The surface in question belongs to a DUF4180 domain-containing protein: two helical stretches and the loops that follow them, with hydrophobic side chains lying among polar and charged ones. The binder covering it was a nanobody of 116 residues.

Target sequence: MPDVVRTRHGATVLMCAEDGPPITDEQSAVDLIGTLWGQDVRWLVLPVARLSEDFLVLRTRVAGAVVQKFQQYGFAVAVVGDITEQVAASTALRDFVYESNRGRQLWFVADEAELDARLSAAA

Starting nanobody: QLQLVESGGGLVQAGGSMRLSCAASGSLDDVMAGWHRQAPGKQRELVAAILDDTPFYDDSVKGRFTISRDNTKNTVYLQMNSLKVEDTAVYYCARTEFTEGGKTYWGQGTQVTVSS

All structures and binding effects here came from computation, not from experiment. Residues are numbered sequentially along each chain, not by an antibody scheme. Every replacement was made in the nanobody, always on the best design so far.

## Variant 1

We begin in CDR2 with p.Asp52Glu. The aspartate lay against target Val30 and Tyr73, with a salt bridge to Lys69 and a backbone hydrogen bond to Tyr73. The variant was predicted to bind far better and became the best design so far. Glutamate left Val30 but kept the salt bridge, and both packed and hydrogen-bonded with Tyr73. Its extra methylene probably allowed a more comfortable geometry.

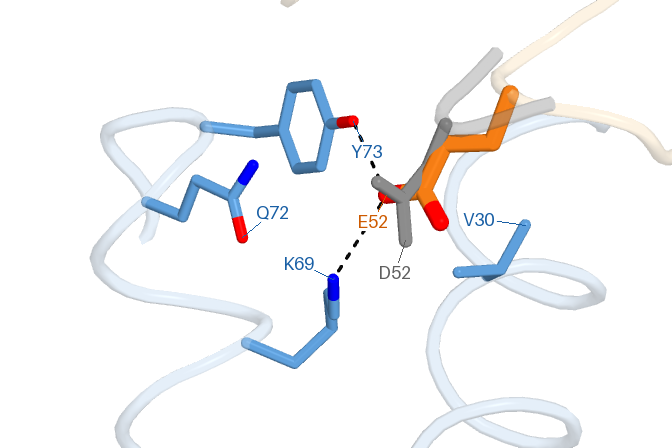
Replacement p.Asp52Glu, with the old side chain gray, the new one orange, and target Val30, Lys69 and Tyr73 blue. The close-ups each come from a single predicted structure, whose polar contacts are dashed; some don't hold up in repeat predictions, and the text doesn't count them.

## Variant 2

Next door, p.Leu51Tyr changed a leucine nestled against target Val30, Ile33 and Tyr73. This ranked far lower. No reliable pose emerged, but a bulky ring with a hydroxyl may have fitted this hydrophobic patch poorly.

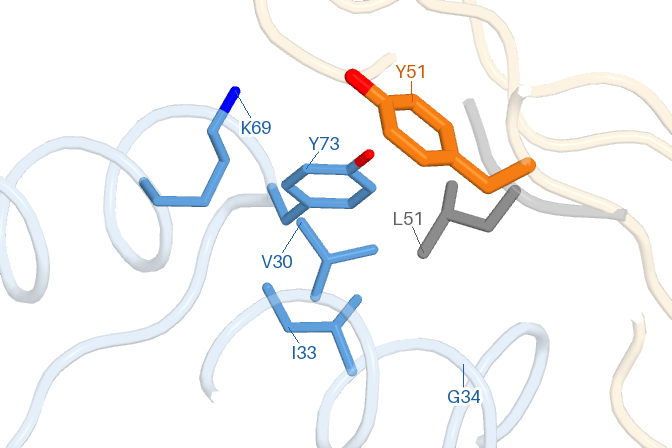
Replacement p.Leu51Tyr beside target Val30, Ile33 and Tyr73.

## Variant 3

In CDR3, p.Phe98Asp removed a ring that touched target Ile33, Leu36, Tyr73 and Phe75. It was expected to reduce affinity sharply. The complex could not be modelled with confidence; presumably a short, charged side chain was a poor match for such nonpolar neighbours.

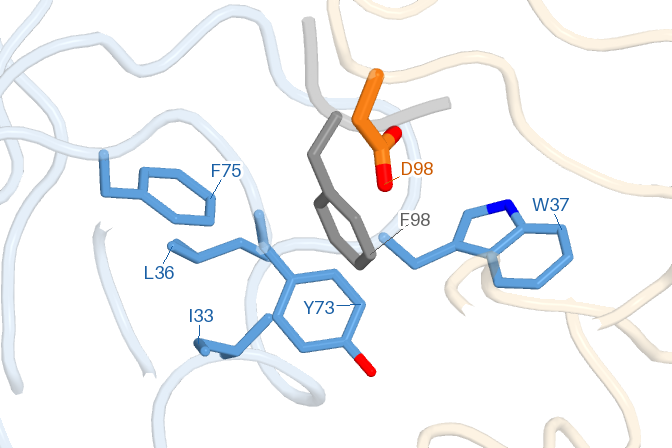
Replacement p.Phe98Asp, laid onto the earlier pose, with target Ile33, Leu36, Tyr73 and Phe75.

## Variant 4

Further along CDR3, p.Gly102Glu added a side chain where glycine had grazed target Gly38, Gln39 and Asp40. The variant ranked worse. Glutamate hydrogen-bonded to that loop's backbone, but sat near the like charge of Asp40, while binder Phe98 lost target Ile33 and Leu36. Repulsion and lost packing likely outweighed the new bonds.

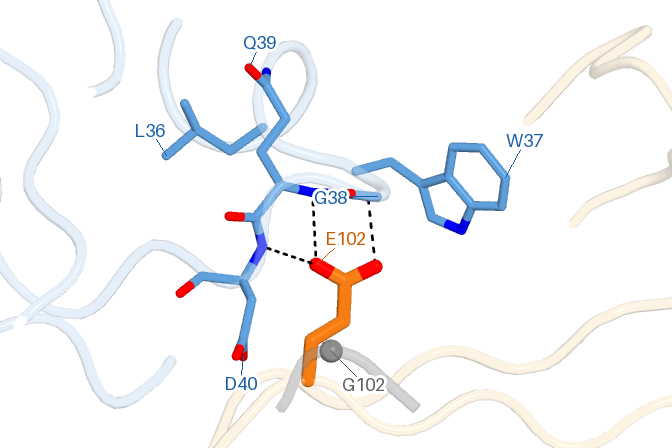
Replacement p.Gly102Glu near target Gly38, Gln39 and Asp40.

## Variant 5

With p.Leu51Met, another hydrophobic residue replaced the leucine facing target Val30, Ile33 and Tyr73. Predicted binding was far worse, and the nanobody's placement was uncertain. Hydrophobicity alone was apparently insufficient, and leucine's branched shape may have mattered too.

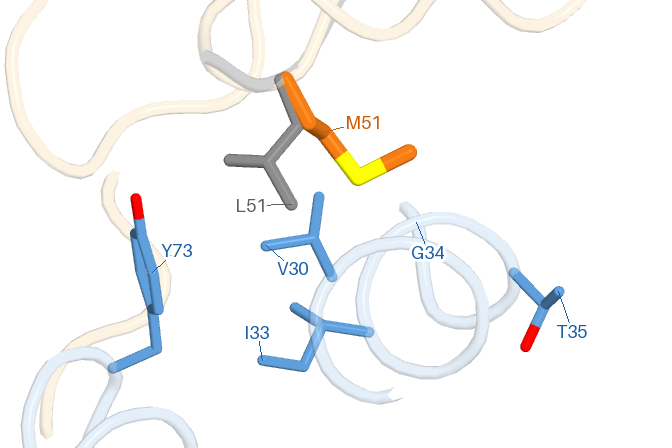
Replacement p.Leu51Met, superimposed on the earlier pose, with target Val30, Ile33 and Tyr73.

## Variant 6

The pair p.Met32Leu/p.Phe98Gly altered a CDR1 methionine resting on target Gly34 and Trp37, and the ring contacting target Ile33, Leu36, Tyr73 and Phe75. It ranked far lower and gave no trustworthy pose. Losing the ring was a plausible cause, though neither replacement was tested alone.

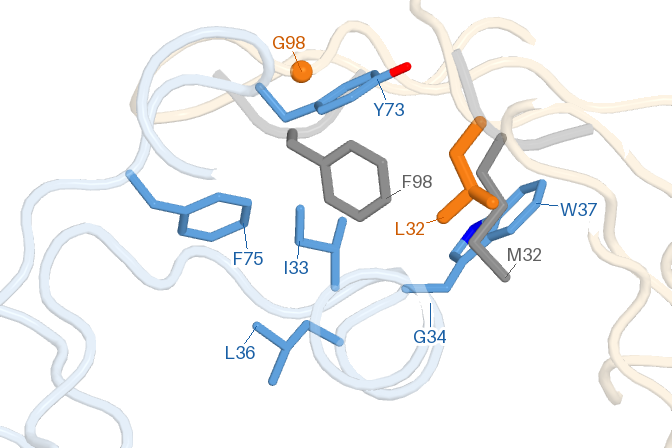
Replacements p.Met32Leu/p.Phe98Gly among target Ile33, Gly34, Trp37 and Phe75.

## Variant 7

Back in CDR2, p.Phe56Leu replaced a ring lying over target Asp31 and Gly34. The nanobody was predicted to bind far worse, with no dependable structure to inspect. Glycine leaves a flat spot on a helix, which leucine may have been too short to cover.

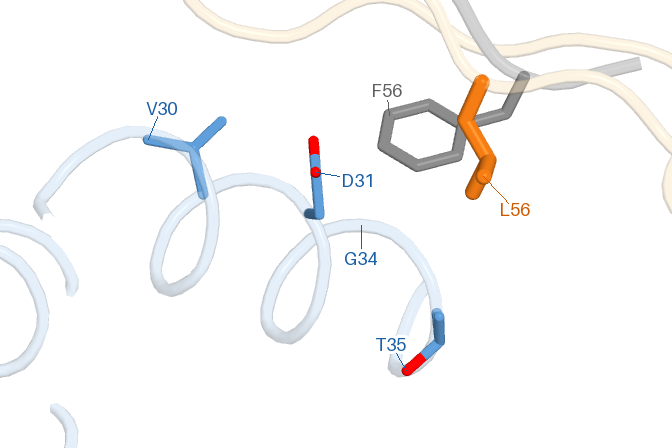
Replacement p.Phe56Leu beside target Asp31 and Gly34.

## Variant 8

The CDR3 replacement p.Thr96Asn changed a threonine that leaned on target Trp37. This ranked far higher and was carried forward alongside Glu52. Asparagine kept that contact and hydrogen-bonded to the backbone of target Gly38, while binder Thr104 gained packing and a hydrogen bond with Trp37. Engaging more of this target loop probably accounted for the gain.

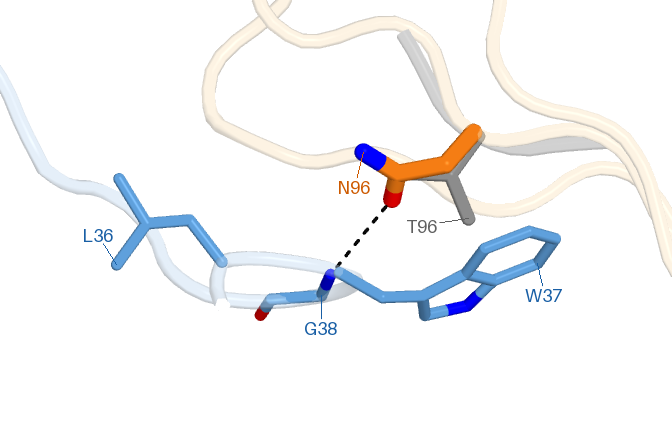
Replacement p.Thr96Asn with target Leu36, Trp37 and Gly38.

## Variant 9

In p.Thr54Lys/p.Arg95Phe, the CDR2 threonine had hydrogen-bonded to target Gln27, and the CDR3 arginine had scarcely reached target Trp37. The combination ranked lower. Lysine traded the hydrogen bond for a salt bridge to target Asp31, which binder Phe56 no longer touched, and the new Phe95 stayed peripheral. Either replacement could have been responsible.

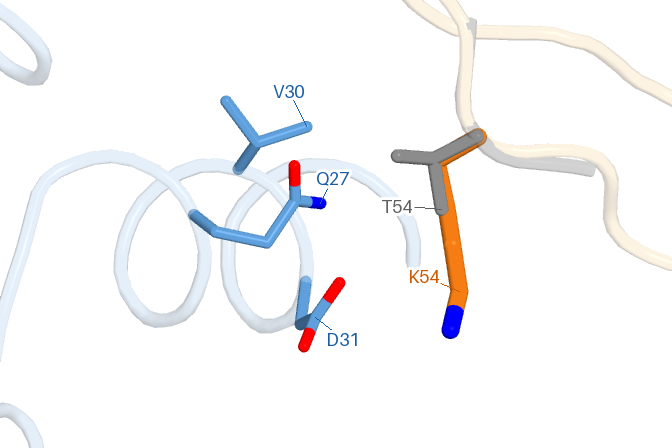
Replacement p.Thr54Lys near target Gln27, Val30 and Asp31.

## Variant 10

Next, p.Phe56Arg/p.Asn96Leu changed the ring over target Asp31 and Gly34, and the asparagine engaging target Trp37 and Gly38. Together they were expected to reduce affinity. Arginine lay along target Gly34 and Thr35, leucine retained only Trp37, and binder Phe98 lost target Leu36. The lost contacts may have mattered, but this pair could not apportion the cost.

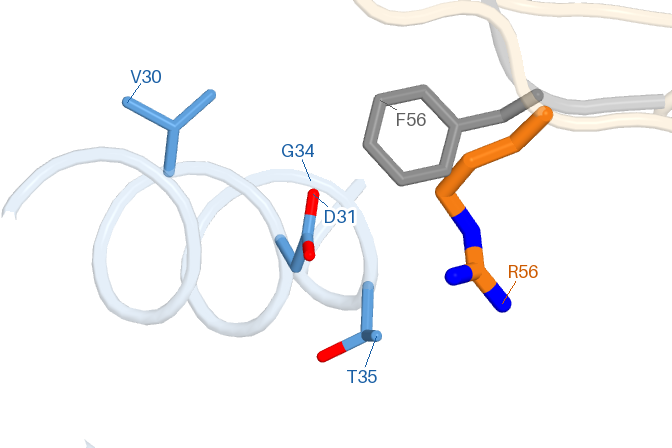
Replacement p.Phe56Arg with target Asp31, Gly34 and Thr35.

## Variant 11

In CDR1, p.Asp30Asn neutralized a residue hydrogen-bonded to target Gln72. The ranking was essentially unchanged, and aspartate stayed. Asparagine also bonded to Gln72, suggesting that this contact did not need a charge.

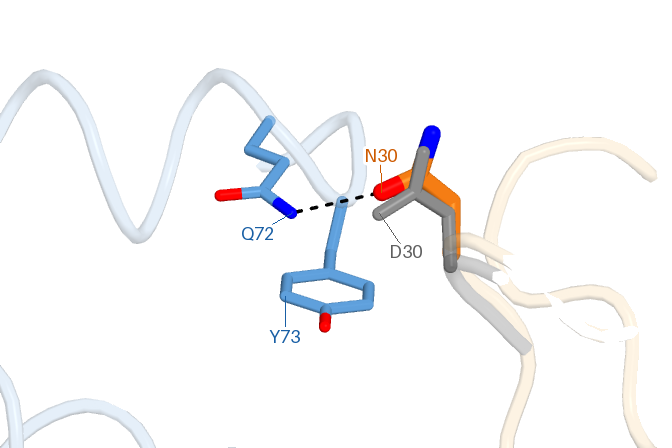
Replacement p.Asp30Asn beside target Gln72 and Tyr73.

## Variant 12

The pair p.Thr54Ser/p.Asn96Leu replaced the hydrogen-bond partners of target Gln27 and Gly38, respectively. It was predicted to bind far worse. Serine bonded to target Asp31 instead, and leucine touched Trp37 without reaching Gly38. Binder Asp30 and Phe98 also lost target Gln72 and Leu36, respectively. Serine's own contribution remained unclear.

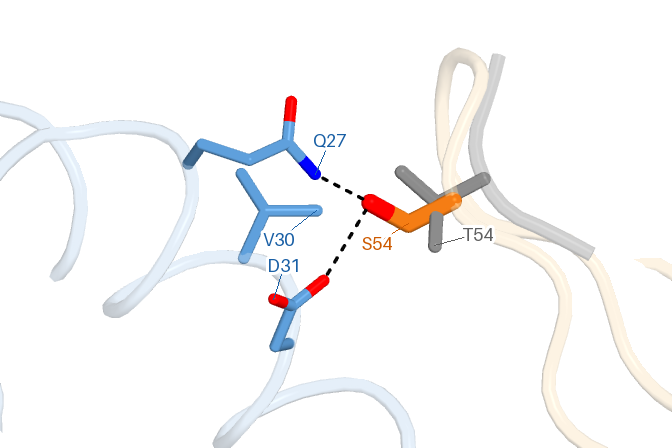
Replacement p.Thr54Ser near target Gln27 and Asp31.

## Variant 13

With p.Leu51His, a polar ring replaced the leucine against target Val30, Ile33 and Tyr73. This ranked far worse. Histidine kept only Val30, and the pose shifted. Binder Met32 and Leu46 found new packing, but binder Asp30 and Glu52 lost their polar links to target Gln72, Lys69 and Tyr73. Leucine's fit seemed to hold those links in register.

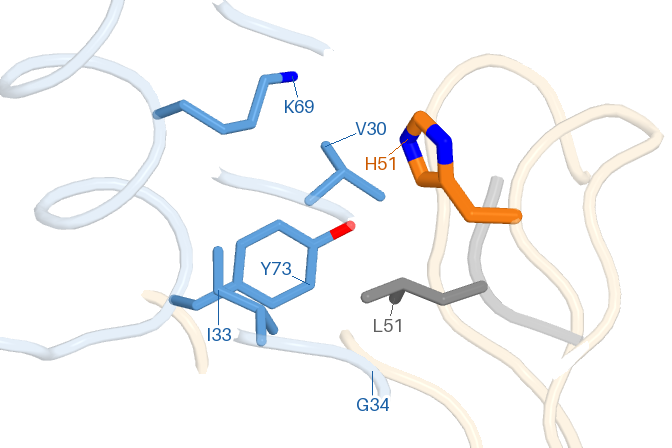
Replacement p.Leu51His with target Val30, Ile33, Lys69 and Tyr73.

## Variant 14

Here p.Asn96Leu came alone, at the position contacting target Trp37 and Gly38. A large reduction in affinity was expected. Leucine still met Trp37, but the Gly38 bond vanished and binder Phe98 again lost target Leu36. A looser hold on this loop could therefore have explained both earlier pairs containing Leu96.

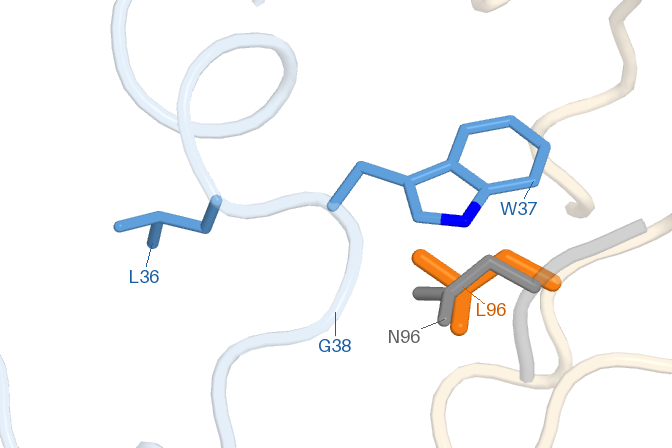
Replacement p.Asn96Leu beside target Leu36, Trp37 and Gly38.

## Variant 15

At the same site, p.Asn96Phe put a ring in place of the amide bonded to target Gly38. It ranked about the same, so asparagine was retained. Phenylalanine lay against both Trp37 and Gly38 of the target, though binder Thr104 lost Trp37. Reaching Gly38, whether by packing or by hydrogen bond, appeared to be what counted.

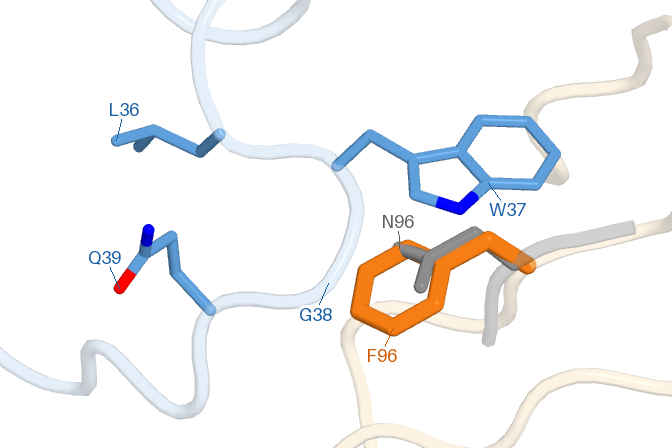
Replacement p.Asn96Phe with target Trp37 and Gly38.

## Variant 16

The replacements p.Ala33Met/p.Thr99Leu involved two marginal contacts: a CDR1 alanine near target Trp37, and a CDR3 threonine near target Tyr73 and Gly74. The variant was predicted to bind better, and both were carried forward. Methionine remained marginal, while leucine settled against Tyr73. That hydrophobic contact was a plausible explanation, but neither replacement was isolated.

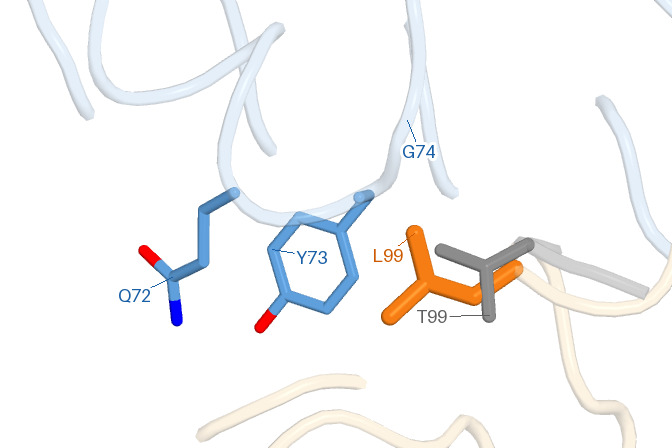
Replacement p.Thr99Leu near target Gln72, Tyr73 and Gly74.

## Variant 17

Returning to CDR2, p.Thr54Tyr enlarged the residue hydrogen-bonded to target Gln27. It ranked far below the best design so far. Tyrosine still bonded to Gln27 and added packing against it and target Val30, so the contacts did not explain the decline.

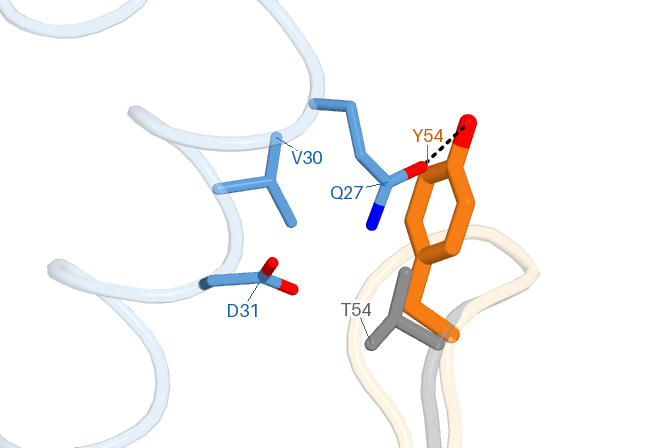
Replacement p.Thr54Tyr beside target Gln27 and Val30.

## Variant 18

In p.Phe56Gln/p.Asn96Gly, the ring had covered target Asp31 and Gly34, and the asparagine had engaged target Trp37 and Gly38. Modelled binding was far worse. Glutamine hydrogen-bonded to the Gly34 backbone, glycine hardly reached Trp37, and binder Phe98 lost target Leu36. Reduced packing at either site may have been the cause.

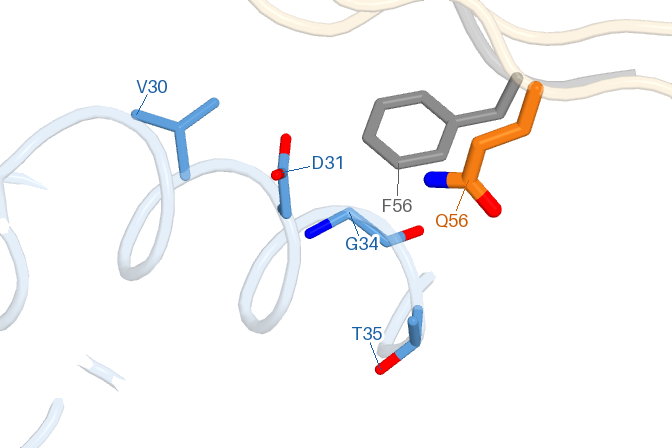
Replacement p.Phe56Gln with target Asp31 and Gly34.

## The resulting design

The best design overall was variant 16, carrying p.Ala33Met/p.Asp52Glu/p.Thr96Asn/p.Thr99Leu. It ranked far higher than the start, and its interface was predicted with confidence.

Final nanobody: QLQLVESGGGLVQAGGSMRLSCAASGSLDDVMMGWHRQAPGKQRELVAAILEDTPFYDDSVKGRFTISRDNTKNTVYLQMNSLKVEDTAVYYCARNEFLEGGKTYWGQGTQVTVSS

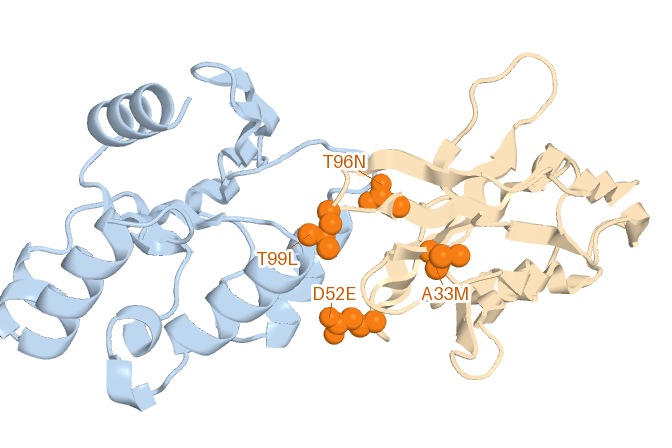
The whole final complex, with the target pale blue, the binder pale orange, and side chains differing from the start as orange spheres.

So what did this target want? The predictions favored a closely fitted hydrophobic core: binder Leu51 against target Val30, Ile33 and Tyr73, binder Phe98 against target Ile33, Leu36, Tyr73 and Phe75, and binder Phe56 over target Asp31 and Gly34. Target Trp37 was surrounded by binder Met32, His36, Ala49, Ala94, Asn96 and Thr104, and position 96 did best when it also reached target Gly38, as asparagine or phenylalanine.

Around that core, the predictions favored glutamate at binder position 52 for target Lys69 and Tyr73, threonine at 54 for target Gln27, and aspartate or asparagine at 30 for target Gln72. Binder Met33 and Leu99 helped as a pair. The computed results argued against reshaping binder Leu51, placing leucine at 56 or 96 or tyrosine at 54, and putting an acid at 98 or, close to target Asp40, at 102. Added contacts alone did not ensure better predicted binding, especially when existing ones were lost in exchange.